# Tuning a nanobody against a Streptacidiphilus DUF317 protein

How does a binder grip a surface where acidic side chains surround an exposed tryptophan and several prolines? Carboxylates need positive charges or hydrogen-bond donors to replace the water they lose, while the rings need close nonpolar contact. Here the surface belongs to a DUF317 domain-containing protein from Streptacidiphilus, and the binder is a 114-residue nanobody. Every structure and outcome below is computed, and none is measured.

Target sequence: MLTDHEATAVLDLITRRGWAVVATPDGNVHGTSPDGRIYLAWLPEDPSAWSRGIIWDLHVRPEHGPGWRQEFGPDTPSTAVAAFLAALLAPVA

Starting nanobody: QVQLVESGGGLVQAEGSLRLSCLVSGDVFSKYRLGWYRQAPGKQREFVARISRKGYTQYADSVRGRFTISKDNSKKTLYLQMGSLQPEDTAVYYCRLLNDYGYWGQGTQVTVSS

Backbone model:
Amino acid sequence: MLTDHEATAVLDLITRRGWAVVATPDGNVHGTSPDGRIYLAWLPEDPSAWSRGIIWDLHVRPEHGPGWRQEFGPDTPSTAVAAFLAALLAPVA
Amino acid sequence: QVQLVESGGGLVQAEGSLRLSCLVSGDVFSKYRLGWYRQAPGKQREFVARISRKGYTQYADSVRGRFTISKDNSKKTLYLQMGSLQPEDTAVYYCRLLNDYGYWGQGTQVTVSS
Repeated sequence: MLTDHEATAVLDLITRRGWAVVATPDGNVHGTSPDGRIYLAWLPEDPSAWSRGIIWDLHVRPEHGPGWRQEFGPDTPSTAVAAFLAALLAPVA
Repeated sequence: QVQLVESGGGLVQAEGSLRLSCLVSGDVFSKYRLGWYRQAPGKQREFVARISRKGYTQYADSVRGRFTISKDNSKKTLYLQMGSLQPEDTAVYYCRLLNDYGYWGQGTQVTVSS
């Protein structure tokens, strides 16, 4: 697994939540939530991501309603991405 | 401890060229993405160029085609080749390790006269 501290806040969060996490040989990381509804990728070594100016790619398939996605750029702090994800994972009142 | 030391700045006339260097101490050079940022007086620090561990590059639109980022792993040195310099390129230039700690160099001044 890549030891880039930039991603640690997000990767620790999804690991504690029991996500399936795969690191590719290139150093990219892919996670899928246990219910299969959320996919998250950290793409520091992906040429398409670099050409598009992103490093985080989040896909959400909610139980109700249309799927959506959120991308984050390379200057987005990983703690902000983690906070976004934590809010998404929080129980709805 | 990790240190980043920029060099190569100076005064240059418009349309001139400079090459900036950033020497990275510690055993971290090859472990991180690396970048150049710049800050003009009174402005926010802005992205200039970044390079992945495997060599993928990205540039700010304002410098694309004029600046080239590169690195030499054996010398632990990050480079920025700046060509076709214009007065708006005047700034302090910083190198950075792209990790959560945000390790920055001290900066090197680039001044482009018209």

Numbering runs sequentially along each chain, without an antibody scheme. Mutations are always in the binder, and target residues are marked as such. Each step modifies the template, the best design so far, and is compared with it.

## Step 1: S52N/Y56F

In CDR2, S52 hydrogen-bonds to target E45 and rests against target W50, while Y56 lies across target E45, P47 and W50.

The short version for S52N/Y56F: much worse predicted binding. No reliable complex emerges, so the contacts cannot say whether the larger amide or the missing hydroxyl is responsible. The starting design remains the template.

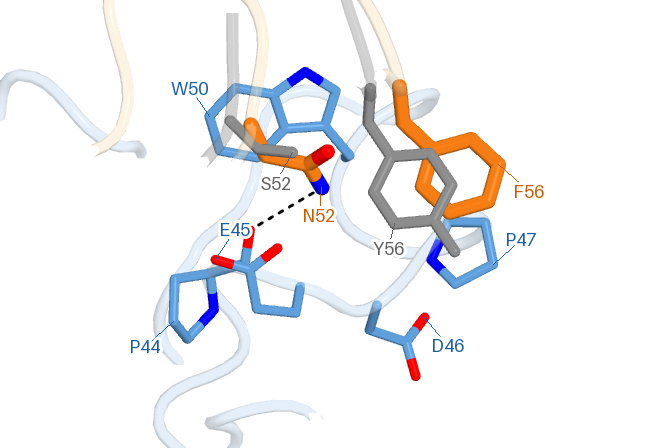
S52N/Y56F near target P44, E45, P47 and W50, with old side chains in gray, new ones in orange and target residues in blue. Here and below, any dashes link polar atoms that lie close in one sampled model; some don't hold up in repeat predictions, and the text doesn't count them.

## Step 2: R33L/Y56W/D100W

R33, in CDR1, forms a salt bridge with target E6 and contacts target P44, W50 and I55. Y56 covers target P47 and W50, and D100, in CDR3, hydrogen-bonds to target S78.

R33L/Y56W/D100W is predicted to be highly detrimental to binding, and it is dropped. The binder's placement becomes uncertain. Leucine cannot pair with a carboxylate, and two tryptophans add considerable bulk; either could contribute.

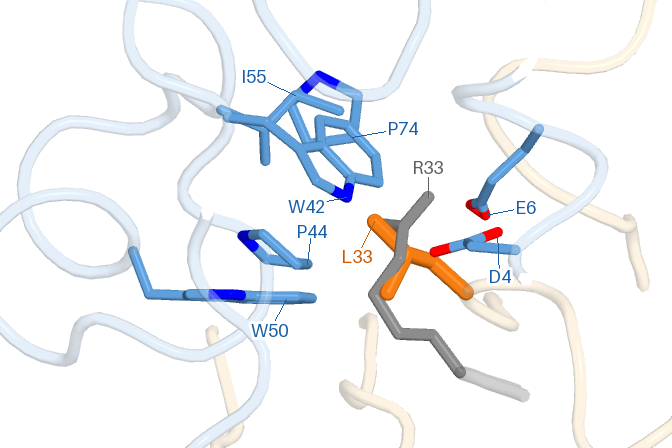
R33L among target D4, E6, W42, P44 and W50.

## Step 3: R33K/S52V/Y101W

These mutations replace R33, the partner of target E6; S52, the partner of target E45; and Y101, which has no persistent contact.

With R33K/S52V/Y101W, predicted affinity falls sharply, and the template is unchanged. No dependable binding geometry appears. Lysine retains the charge but lacks arginine's flat guanidinium group, and valine has no side-chain hydrogen bond to offer, though neither effect is isolated.

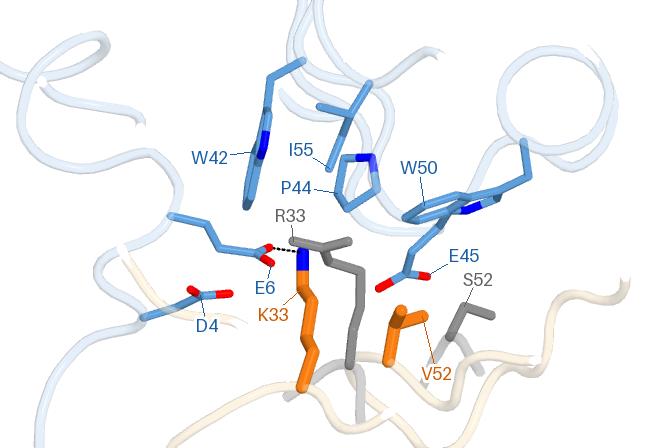
R33K/S52V near target E6, P44, E45 and W50.

## Step 4: R50K/Y56H/N99S

R50, in CDR2, contacts target W50 and P74 and pairs with target D75. Y56 covers target E45, P47 and W50, while N99, in CDR3, only grazes target D4 and E6.

The computed verdict on R50K/Y56H/N99S: binding worsens, so the template stays. Yet K50 preserves the salt bridge, H56 adds a hydrogen bond to the target E45 backbone, and S99 adds one to target D4. R33 leaves target I55, but the contacts do not clearly explain the decline. Extra hydrogen bonds need not repay the cost of displacing water.

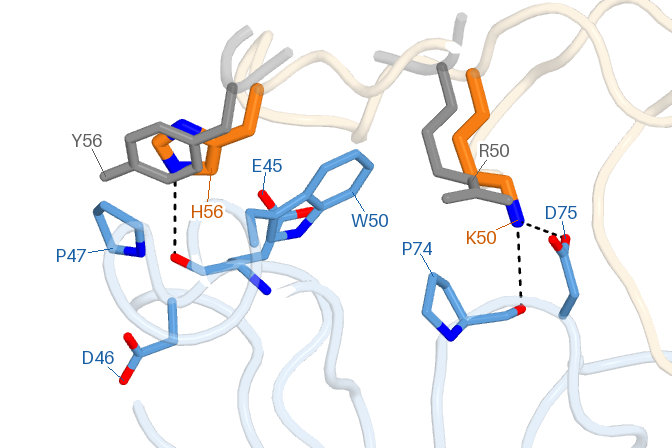
R50K/Y56H beside target E45, P47, W50, P74 and D75.

## Step 5: R33M/S52T/L98I

R33 bridges to target E6, S52 bonds to target E45, and L98 in CDR3 just brushes target E6.

In the model, R33M/S52T/L98I makes the binder far less sticky, and it is set aside. There is no trustworthy complex to inspect. Methionine has length without charge, and this result, alongside those with leucine and lysine, suggests that position 33 may need arginine itself.

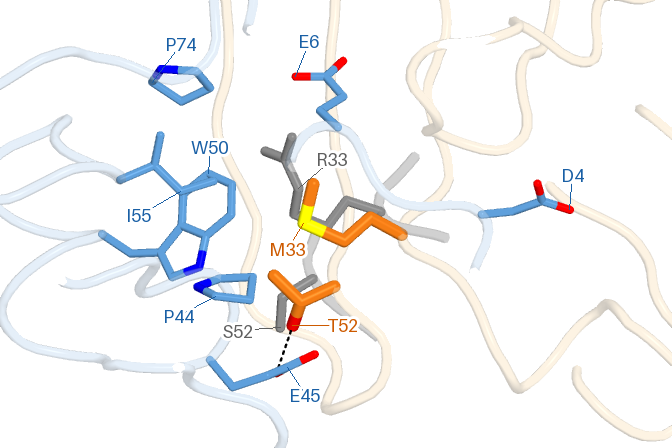
R33M/S52T near target E6, P44, E45 and W50.

## Step 6: R53K/Y56F/G102R

R53, in CDR2, holds target E45 through a salt bridge and a backbone hydrogen bond. Y56 lies on target E45, P47 and W50, and G102 in CDR3 has no regular partner.

In short, R53K/Y56F/G102R is predicted to improve binding, and it becomes the template. K53 keeps the backbone bond but loses the salt bridge. F56 adds contact with target D46 and a backbone hydrogen bond to target W50. R102 makes no lasting contact, although its charge may suit the acidic surface.

Elsewhere, R33 switches its salt bridge from target E6 to D4, N99 bonds backbone to backbone with target H5, and D100 releases target S78. The gain may reflect this wider resettling, and no single mutation can claim it.

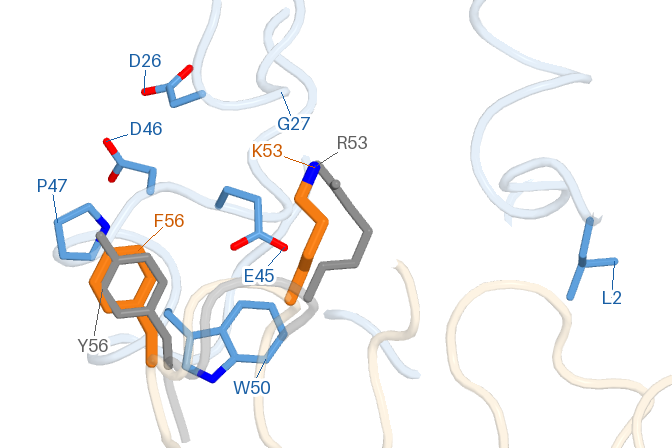
R53K/Y56F beside target D26, E45, D46, P47 and W50.

## Step 7: Q58S/Y101L

Q58, in CDR2, skims target W50 and G53. Y101 now rests on target E6, bonds to it through its own backbone, and also hydrogen-bonds to the target P74 backbone.

Q58S/Y101L is expected to harm binding severely, and the template stands. The model finds no convincing arrangement. Leucine lacks tyrosine's hydroxyl, but without a structure the cause remains open.

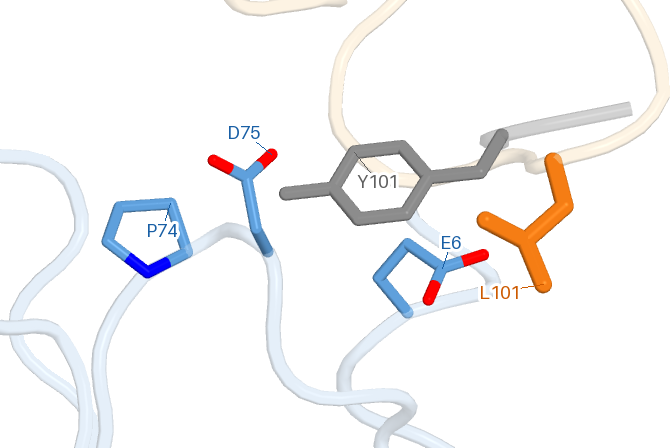
Y101L, overlaid on the template's pose, near target E6, P74 and D75.

## Step 8: R50D/N99T

R50 pairs with target D75. N99 contacts target D4 and forms backbone-to-backbone bonds with target H5 and E6.

With R50D/N99T, expected affinity drops steeply, so neither mutation is kept. No credible pose results. Aspartate would probably repel target D75, and branched threonine may disturb the backbone pairing.

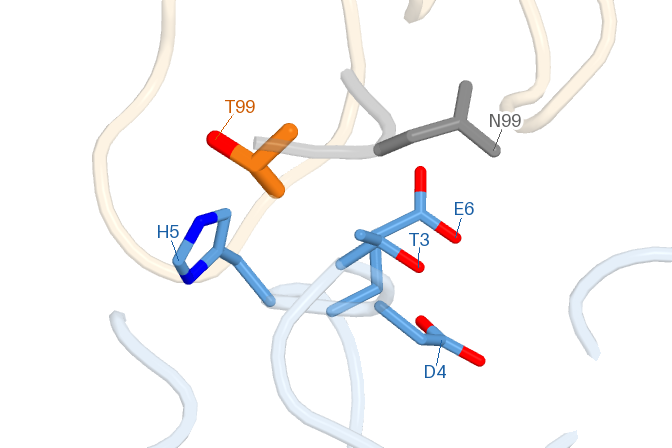
N99T beside target T3, D4, H5 and E6.

## Step 9: R50A/F56N

R50 spans target W50, P74 and D75, while F56 covers target E45, D46, P47 and W50.

The predicted verdict on R50A/F56N: much weaker binding, leaving the template in place. The binder shifts. A50 retains only target W50, and N56 hydrogen-bonds to target E45 but loses the backbone bond to target W50. R33 also gives up its salt bridge to target D4. Losing both salt bridges and an aromatic ring plausibly outweighs the new bonds.

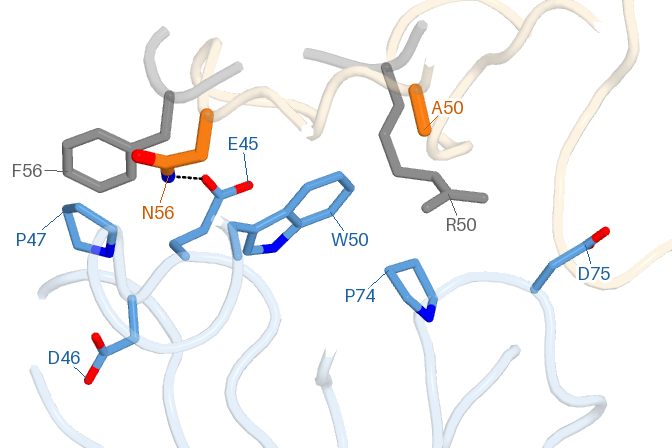
R50A/F56N near target E45, P47, W50, P74 and D75.

## Step 10: V28T/Q58S/Y101L

V28, in CDR1, has no consistent target contact. Q58 skims target W50 and G53, and Y101 engages target E6 and P74.

V28T/Q58S/Y101L renders the modelled binder stickier and becomes the template. S58 settles against target W50. L101 keeps the backbone bond to target E6 and contacts target D75. R96 gains a salt bridge to target D75, and R33 reaches target W42.

Only V28T separates this design from that of step 7, yet T28 merely grazes target L2. The contacts do not explain so large a reversal, which may reflect loop shape or the sensitivity of the prediction.

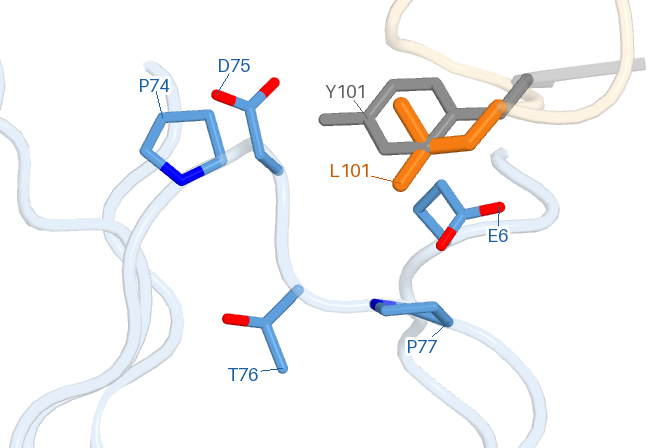
Y101L beside target E6, P74, D75, T76 and P77.

## Step 11: K31N/K54S/N99G

K31, in CDR1, has no stable partner. K54, in CDR2, lies against target D26 and E45, and N99 binds along target D4, H5 and E6.

The short version for K31N/K54S/N99G: far poorer predicted binding, so the template holds. N31 remains unengaged, S54 bonds to target E45 but leaves target D26, and G99 loses the backbone pairing. Glycine may loosen CDR3, while removing two lysines probably reduces attraction to the acidic site.

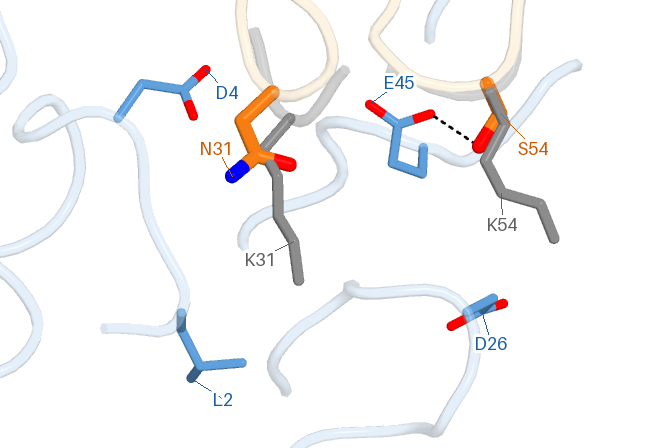
K31N/K54S near target L2, D4, D26 and E45.

## Step 12: D27S/S52N

D27, in CDR1, lightly touches target L2. S52 bonds to target E45 and contacts target W50.

D27S/S52N is expected to be beneficial for binding, and it becomes the template. S27 makes no persistent contact, while N52 keeps serine's interactions and adds a hydrogen bond to the target P44 backbone. The longer amide may help, as may removing a negative charge. S52N also appears in step 1, so its value may depend on the surrounding sequence.

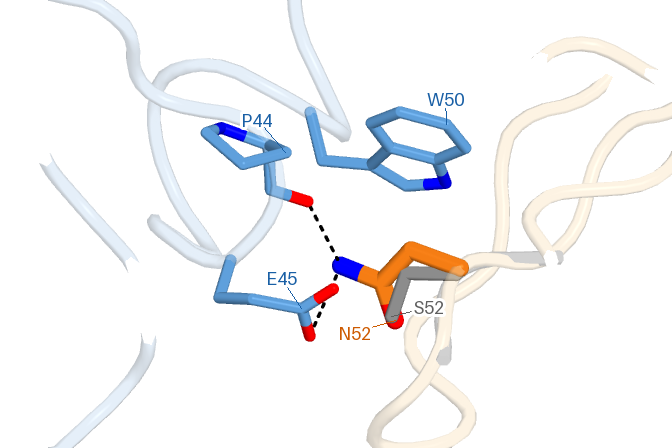
S52N beside target P44, E45 and W50.

## Step 13: R33E/R50G/N99L

R33 pairs with target D4 and lies against target W42, P44, W50 and I55. R50 pairs with target D75, and N99 follows the backbone of target H5 and E6.

With R33E/R50G/N99L, computed affinity plunges, and the variant is discarded. No reliable pose remains. Both arginines are gone and a carboxylate is added, a probable mismatch for this surface.

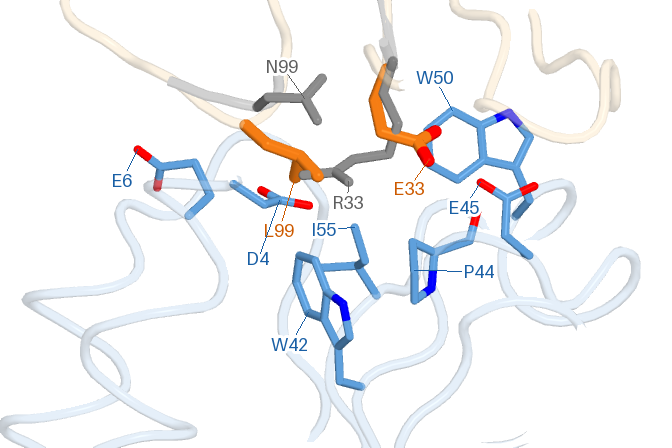
R33E/N99L, overlaid on the template's pose, near target D4, E6, W42 and W50.

## Step 14: N52S/N99S/D100G

N52 bonds to target P44 and E45, and N99 to target H5 and E6. D100 touches target H5 but sits near the like charge of target E6.

The modelled verdict on N52S/N99S/D100G: binding is greatly worsened, and the template stays. The binder moves, S52 loses target P44, S99 loses the backbone pairing, and G100 disengages. Any relief from repulsion appears too small to compensate.

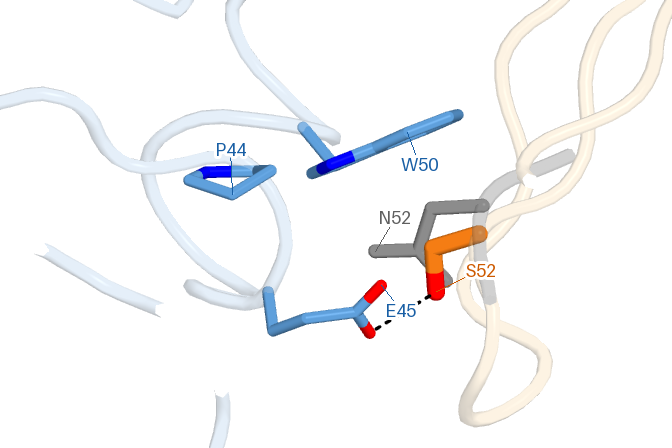
N52S beside target P44, E45 and W50.

## Step 15: N52S/S58L/N99S

The same two asparagines are replaced, together with S58, which rests on target W50.

N52S/S58L/N99S is predicted to make the binder much less sticky and is not kept. S52 again loses target P44, S99 only brushes target T3, D4 and E6, and L58 makes glancing contacts around target W50. Sharing two mutations with step 14, this result suggests that one or both asparagines matter.

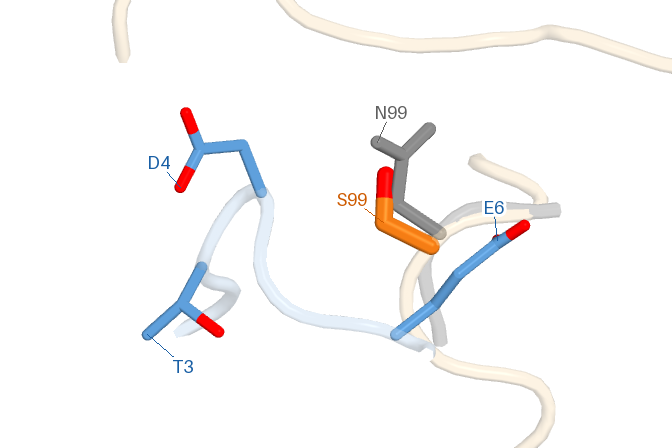
N99S beside target T3, D4 and E6.

## Step 16: N52Y/F56W

N52 bonds to target P44 and E45, and F56 covers target E45, P47 and W50.

In short, N52Y/F56W is predicted to bind far worse, and the template is retained. The variant's position on the target is unresolved. Two enlarged side chains may crowd the region around target W50.

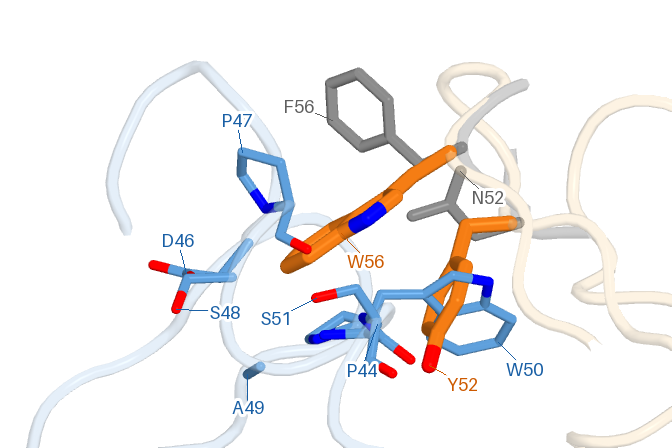
N52Y/F56W, overlaid on the template's pose, near target P44, D46, P47 and W50.

## The resulting design

The best design comes from step 12 and carries D27S/V28T/S52N/R53K/Y56F/Q58S/Y101L/G102R. It is predicted to bind far better than the starting nanobody, with a confidently modelled interface.

Final nanobody: QVQLVESGGGLVQAEGSLRLSCLVSGSTFSKYRLGWYRQAPGKQREFVARINKKGFTSYADSVRGRFTISKDNSKKTLYLQMGSLQPEDTAVYYCRLLNDLRYWGQGTQVTVSS

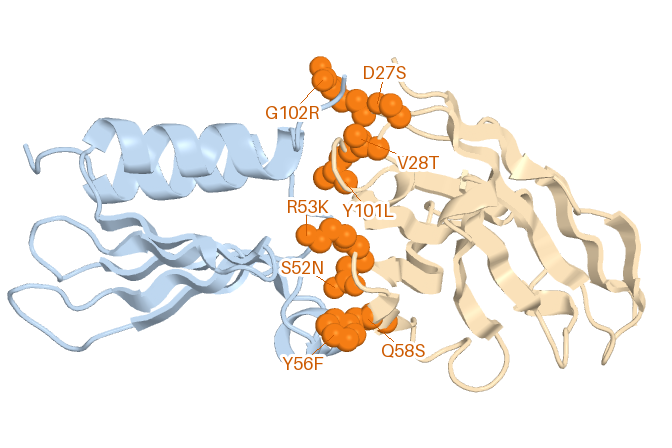
The final complex, with the target in pale blue, the binder in pale orange and side chains that differ from the start as orange spheres.

## What this target wants

The predictions favor positive side chains facing the target's acids. Binder R33 pairs with target D4 while covering target W42, P44, W50 and I55. Binder R50 and R96 pair with target D75, supported by a hydrogen bond from framework Y37.

In CDR2, they favor phenylalanine at 56 over target P47 and W50, asparagine at 52 bonding to target P44 and E45, and a small serine at 58. Binder K53 and K54 hold target E45 through backbone bonds. In CDR3, they favor N99 and L101, whose backbones bond to the target's H5–E6 stretch.

The predictions disfavor replacing R33, R50 or N99, putting bulky residues at 52, and using tryptophan or small polar residues at 56. Because every mutation is tested alongside others, these preferences are inferences, best rechecked in each new template.